Side-chain substitutions in a nanobody against a ribonuclease P protein

The target was the ribonuclease P protein component from unclassified Gammaproteobacteria.

Target sequence: MGKELTLSKNLRRKKLTKEMFGWSVFSVTSEVSVFFNTNNDNKNSILVSIPKKAVKEAHKRNLLRRKTKEVFRLNAKREKTIDYLVRFNKFAEGFEGSLEDFFKNV

Starting nanobody, numbered sequentially rather than by an antibody scheme: QVQLVESGGGLVQAGGSLRLSCAASGYTDSINSMGWFRQAPGKEREGVAAMGLYPGYTLYADSVKGRFTISRDKGKNTVYLQMDSLKPEDTATYYCAAIEVTPGFDAIIHWGQGTQVTVSS

Predicted starting complex, target first:
């Protein structure tokens, strides 16, 4: 499920849609939340959302994206067909273990 | 405007059980999920169990899977955490959390005041 895999149509759009408000949400830490929903695309997908107001520095946002996508790649179960949106409300360290546990148990 | 009140904490011997309750009041229409976090001294607050209110789901941390059960009262905005086979490692302050979703996908976490759980050996 690497980053070269296609996202669902909803996640490939740059604009988030109203129907995504009905997704399930789980906060893995106080800084990091995962919105998720089953899809019909026969594969998992991920989008990482880090607003500039949450993390101003681009290199820090890129670091969080890389860490998050690597945890997803290593831990999301291949038999699942789930779209994930991982949202940061501020810069976070030490979230990888909690996120790994989330992917293993969803 | 969301208020969360936890109860049910206490001191228990290892192998024992406790049941935590969390009652949500106030404006709860935008609450998407509720759950439990815990924080032990010197550690960061970690998720323990969560349930979706719509659509429904349940999730557990690996460390509590098979021992803890989250549930809710339909028609009351109350969630419970049944904690069985308690271990000293479960000692922590347990916080109820309710997750509000706003436009723009901000997840606003509302916290309870916490209830202490102490598991003696």
């Amino acid at each position: 499920m690497g980053k070269e895999l296609t996202l669902s149509k909803n996640l490939r759009r740059k604009k988030l849609t109203k129907e995504m408000f009905g997704w399930s949400v789980f906060s893995v830490t106080s800084e990091v939340s995962v919105f998720f929903n089953t899809n019909n695309d026969n594969k998992n997908s991920i989008l990482v959302s880090i607003p500039k107001k949450a993390v101003k520095e681009a290199h820090k946002r890129n670091l969080l994206r890389r860490k998050t996508k690597e945890v997803f790649r290593l831990n999301a179960k291949r038999e699942k067909t789930i779209d994930y949106l991982v949202r940061f409300n501020k810069f976070a360290e030490g979230f990888e273990g909690s996120l790994e546990d989330f992917f293993k148990n969803v | 405007q969301v208020q969360l009140v936890e109860s049910g904490g206490g001191l228990v011997q290892a192998g024992g059980s406790l049941r935590l309750s969390c009652a949500a009041s106030g404006y709860t229409d935008s609450i998407n999920s509720m759950g439990w976090f815990r924080q032990a001294p010197g550690k960061e607050r970690e998720g323990v169990a969560a349930m979706g209110l719509y659509p429904g789901y349940t999730l557990y941390a690996d460390s509590v899977k098979g021992r803890f059960t989250i549930s809710r009262d339909k028609g009351k905005n109350t969630v419970y955490l049944q904690m069985d086979s308690l271990k000293p490692e479960d000692t922590a302050t347990y916080y109820c959390a309710a997750i509000e979703v706003t436009p723009g996908f901000d997840a606003i976490i509302h916290w309870g005041q916490g209830t202490q759980v102490t598991v003696s050996s």

All structures were generated computationally, and every effect on binding was predicted from those models rather than measured.

The first step, I109->Q in the binder's CDR3, left predicted affinity about the same. Isoleucine had rested against target S27 and S30. Glutamine kept those contacts and added hydrogen bonds to S27 and the backbone of T29 and S30. Polar groups must give up water to form such bonds, which may have cancelled the benefit. The starting design remained the parent sequence, the best so far and the base for further substitutions.

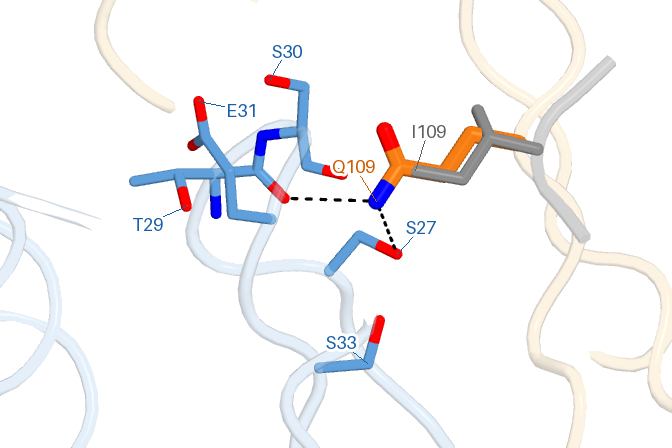
I109->Q near target S27, T29 and S30, with the old side chain gray, the new one orange and target residues blue. Only one of the repeated predictions is pictured each time, with dashes for its possible hydrogen bonds; the text goes by what most predictions agree on, which may be fewer bonds.

Y57->R in CDR2 was predicted to weaken binding greatly and was dropped. Tyrosine had lain against target S24, V25 and F36 and hydrogen-bonded to the V25 backbone. The variant could not be placed reliably, but a charged side chain plausibly suited this largely nonpolar patch poorly.

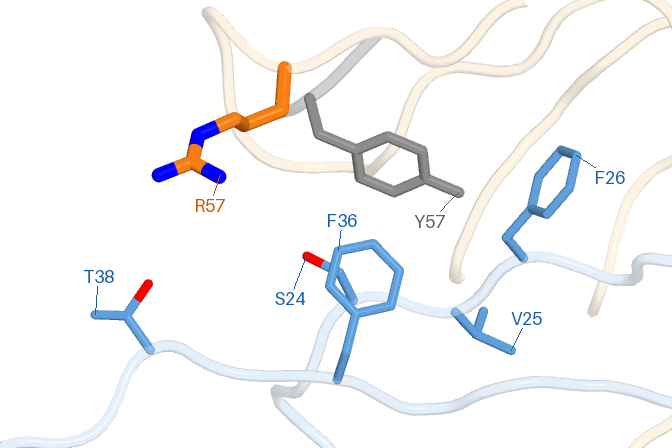
Y57->R overlaid on the parent's pose, beside target S24, V25 and F36.

With L59->N, also in CDR2, predicted affinity was far lower, so leucine stayed. It had sat among target F26, F102 and V106, a hydrophobic cluster. No dependable model emerged for asparagine, whose amide would probably have found few hydrogen-bond partners there.

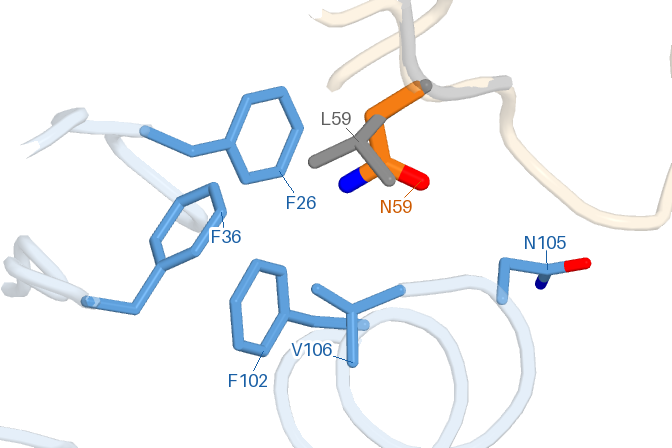
L59->N overlaid on the parent's pose, beside target F26, F102 and V106.

The CDR2 substitution P55->L lowered predicted affinity sharply and was not kept. Proline had contacted target W23, while the variant's binding position was uncertain. Since both residues are nonpolar, leucine's greater reach or a change in loop shape may have been responsible.

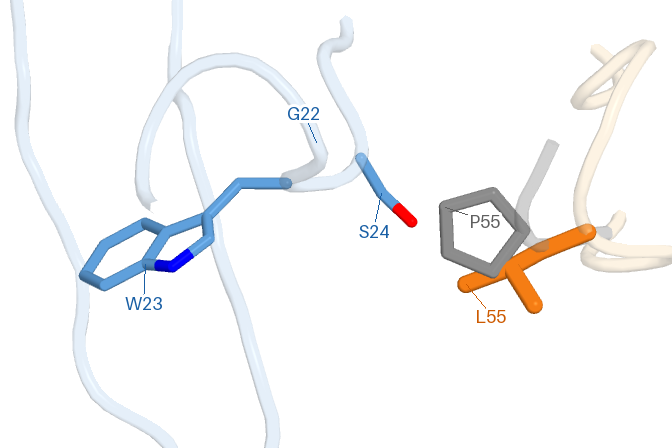
P55->L overlaid on the parent's pose, near target G22, W23 and S24.

Pairing S33->I in CDR1 with A107->L in CDR3 gave much lower predicted affinity, and both were discarded. Binder S33 had hydrogen-bonded to the target V25 backbone, while A107 had only grazed target V25, S33 and F35. The variant had no trustworthy placement. Loss of the hydroxyl or crowding at either site could have explained the result.

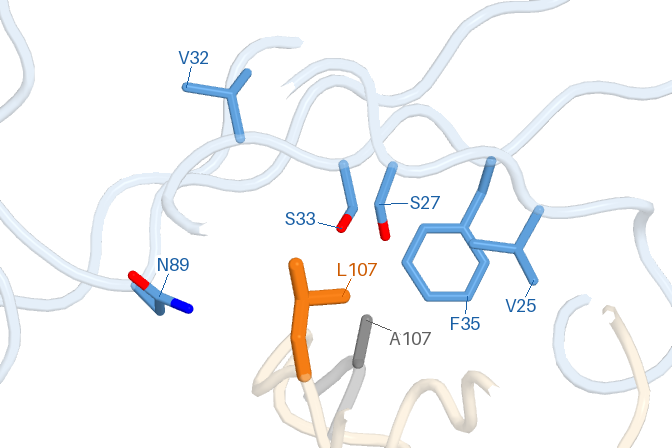
A107->L overlaid on the parent's pose, near target V25, S33 and F35.

F105->L and A107->V, made together in CDR3, were predicted to strengthen binding. Phenylalanine had contacted target L16, M20, F21 and L85; leucine met M20, F21 and F35 and preserved the backbone hydrogen bond to target R87. Valine settled against target S33 and F35, which alanine had hardly reached. The pair may have fitted this mostly hydrophobic surface better, though neither substitution could be credited alone. Both entered the parent sequence.

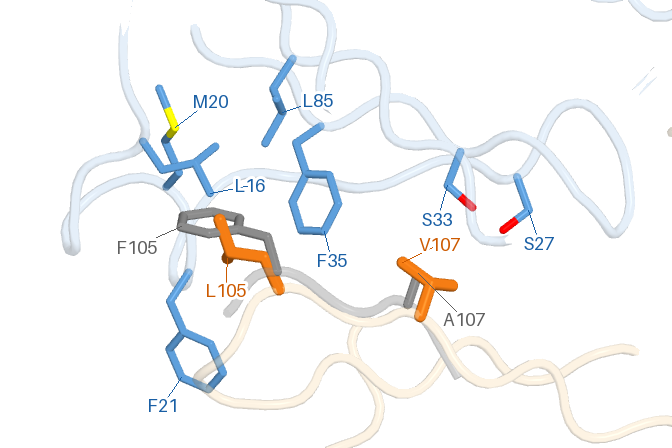
F105->L and A107->V with target M20, F21, S33 and F35.

T102->W in CDR3 made no appreciable difference to predicted affinity and was set aside. Threonine had just brushed target F21, and tryptophan found no lasting partner. Elsewhere, binder P55 and Y57 gained contacts with target S24 and V25, respectively, while binder N32 lost its hydrogen bonds to the target backbone. The large ring apparently added little without a surface to cover.

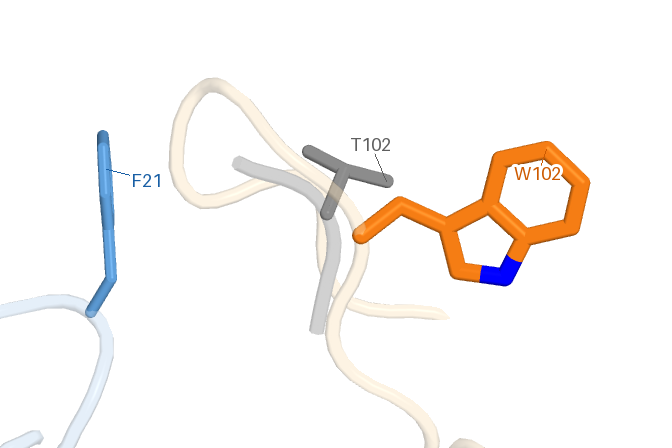
T102->W near target F21.

Predicted affinity was higher after Y54->R in CDR2, which joined the parent sequence. Neither residue touched the target consistently at this step, so the contacts did not explain the gain.

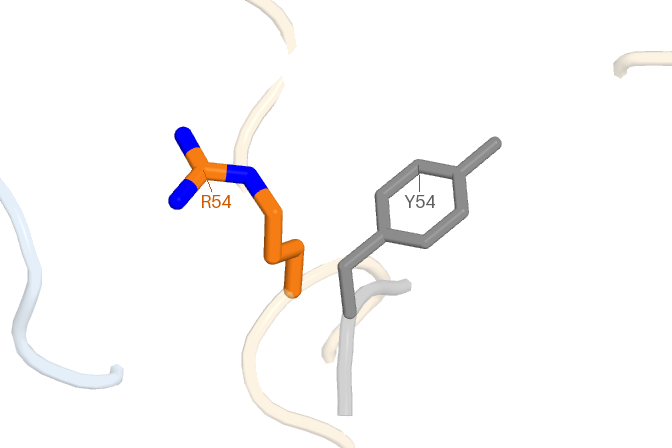
Y54->R, with no target residue near enough to draw.

The next step combined V101->A with I109->Q in CDR3 and raised predicted affinity. Valine had touched target F21, V25 and F35, whereas alanine retained only F35. Glutamine again hydrogen-bonded to target S27 and the backbone of T29 and S30. Binder F37 also gained contact with target F26, binder N32 lost its bonds to the target backbone, and binder D62 no longer lay near the like-charged target D101. Because I109->Q alone had been neutral in an earlier parent, the gain may have required alanine or the changed background. Both substitutions were carried forward.

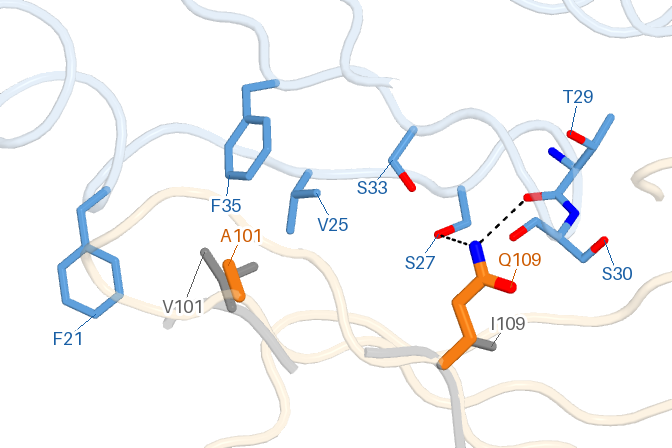
V101->A and I109->Q with target F21, V25, S27, T29, S30 and F35.

G52->S with P55->N in CDR2 was predicted to strengthen binding, and this variant became the parent sequence. Where glycine had made no stable contact, serine hydrogen-bonded to target S24 and leaned on F26. Asparagine gave up proline's contact with target W23 and only skimmed S24. Binder N32 regained its bonds to the target W23 and V25 backbone, while binder Y57 lost its S24 contact and V25 bond. Serine's new contacts offered a plausible explanation, but it was not tested alone. Proline was evidently dispensable in this setting, despite the result with leucine.

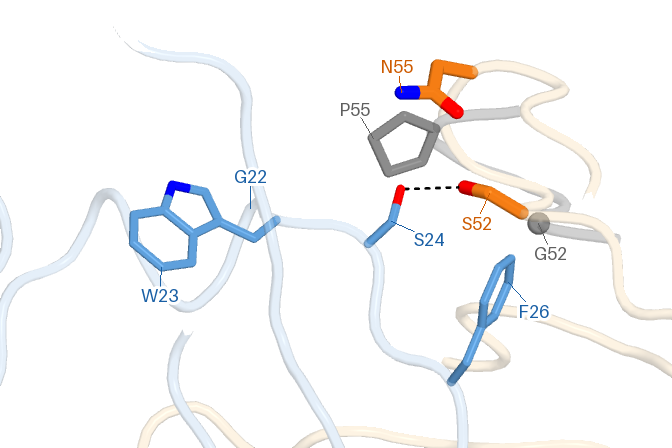
G52->S and P55->N near target W23, S24 and F26.

N32->F in CDR1 plus A50->I in CDR2 brought a steep fall in predicted affinity, and neither was retained. Asparagine had bonded to the backbone of target W23 and V25, which a phenyl ring cannot do. Alanine had fitted against target F26, where isoleucine may have been too bulky. The complex could not be modelled with confidence, and the two effects were inseparable.

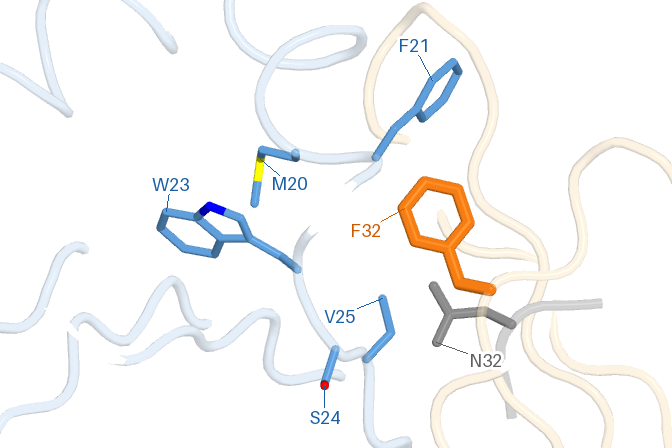
N32->F near target W23, S24 and V25.

L105->H in CDR3 was predicted to weaken binding severely and was rejected. In this parent, leucine had nestled among target L16, M20, F21 and F35, with its backbone bonded to R87. Histidine kept only a glancing contact with F21, and binder P103 and V107 lost contacts too. A new hydrogen bond from binder Q109 to target S33 did not compensate. The polar ring seemed ill suited to a patch that had accepted phenylalanine and leucine.

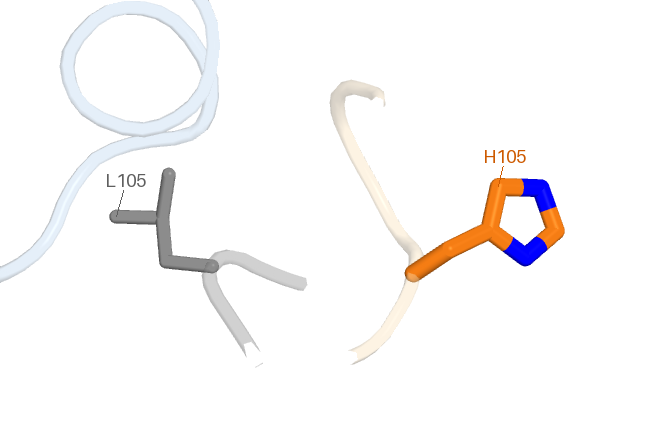
L105->H with the parent overlaid on the variant's pose and no target residue near enough to draw.

For S52->V with R54->I in CDR2, predicted affinity was much lower, so the parent sequence stood. Valine touched target S24 but lost serine's hydrogen bond and its F26 contact. Arginine had by now come to rest against target G22, whereas isoleucine had no persistent partner. Either loss might have outweighed a new bond from the binder Y60 backbone to target N105.

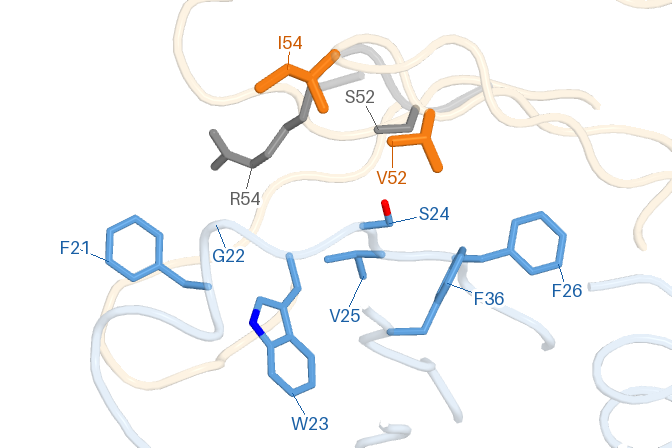
S52->V and R54->I near target G22, S24 and F26.

S52->G in CDR2 together with I99->R in CDR3 greatly reduced predicted affinity and was not adopted. The variant had no reliable placement. Glycine removed the hydroxyl that had bonded to target S24, and arginine introduced a long, charged side chain where isoleucine had met target V25 and S27. Either could have been costly.

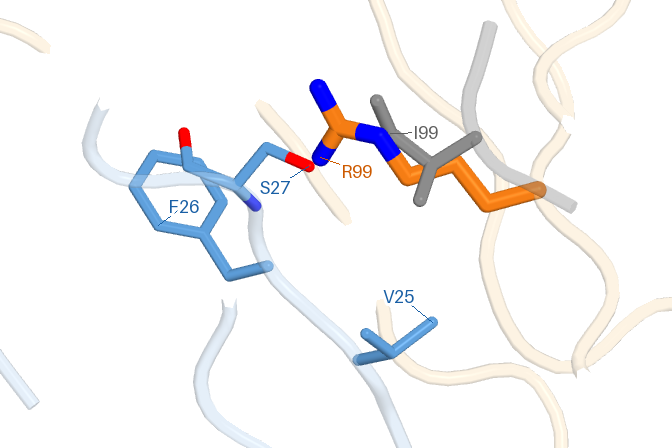
I99->R beside target V25, F26 and S27.

I99->V alone left predicted affinity essentially unchanged, and isoleucine was kept. The shorter valine held on to target V25 but lost S27, suggesting that the S27 contact mattered little at this position.

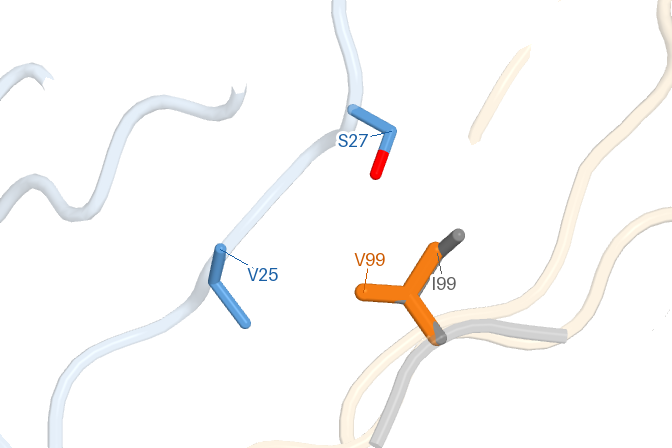
I99->V beside target V25 and S27.

Combining Y57->I with I99->V also gave similar predicted affinity, leaving the parent sequence in place. Tyrosine had by then contacted target F26, F36 and V106; isoleucine kept only F36. Valine again touched target V25, and binder R54 gained a bond to the target G22 backbone. Set against the arginine result, this suggested that position 57 needed hydrophobic character more than an aromatic ring, at least in this background.

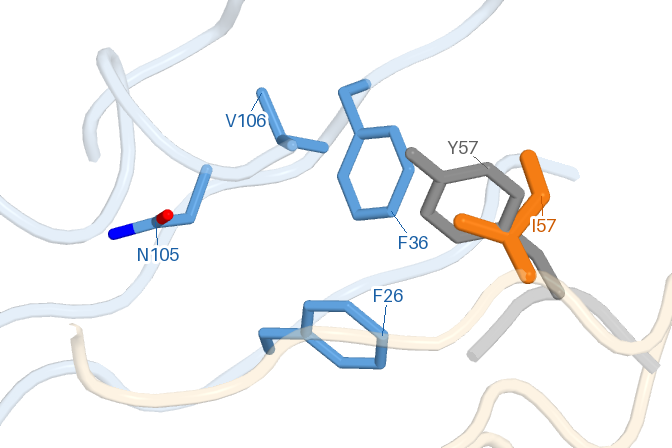
Y57->I near target F26, F36 and V106.

The best design overall carried G52->S, Y54->R, P55->N, V101->A, F105->L, A107->V and I109->Q. Its predicted affinity was far higher than that of the starting nanobody, and its interface was modelled with confidence.

Final sequence: QVQLVESGGGLVQAGGSLRLSCAASGYTDSINSMGWFRQAPGKEREGVAAMSLRNGYTLYADSVKGRFTISRDKGKNTVYLQMDSLKPEDTATYYCAAIEATPGLDVIQHWGQGTQVTVSS

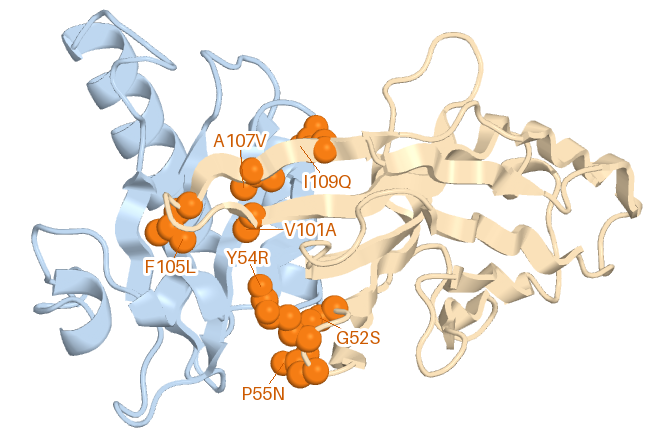
The final complex, with the target pale blue, the binder pale orange and the substituted side chains as orange spheres.

Against this target, the predictions favored nonpolar side chains on two hydrophobic patches. Binder L105, supported by A101, P103 and V107, covered the patch formed by target L16, M20, F21 and F35. Binder A50, L59 and a hydrophobic residue at 57 covered the one formed by target F26, F36, F102 and V106. Isoleucine or valine served at binder position 99, against target V25.

The favored design also placed small polar residues, binder N32, S33 and S52, along target W23 to V25. Binder Q109 bonded to target S27 and T29, and binder D106, which was never varied, formed salt bridges with target K53 and R87. Arginine was preferred to tyrosine at binder position 54, for unclear reasons. The predictions argued against polar or charged replacements at binder 57, 59 and 105, and against leucine at 55. Less certainly, since those substitutions came in pairs, they disfavored larger nonpolar residues at binder 32, 33, 50 and 52, isoleucine at 54, leucine at 107 and arginine at 99.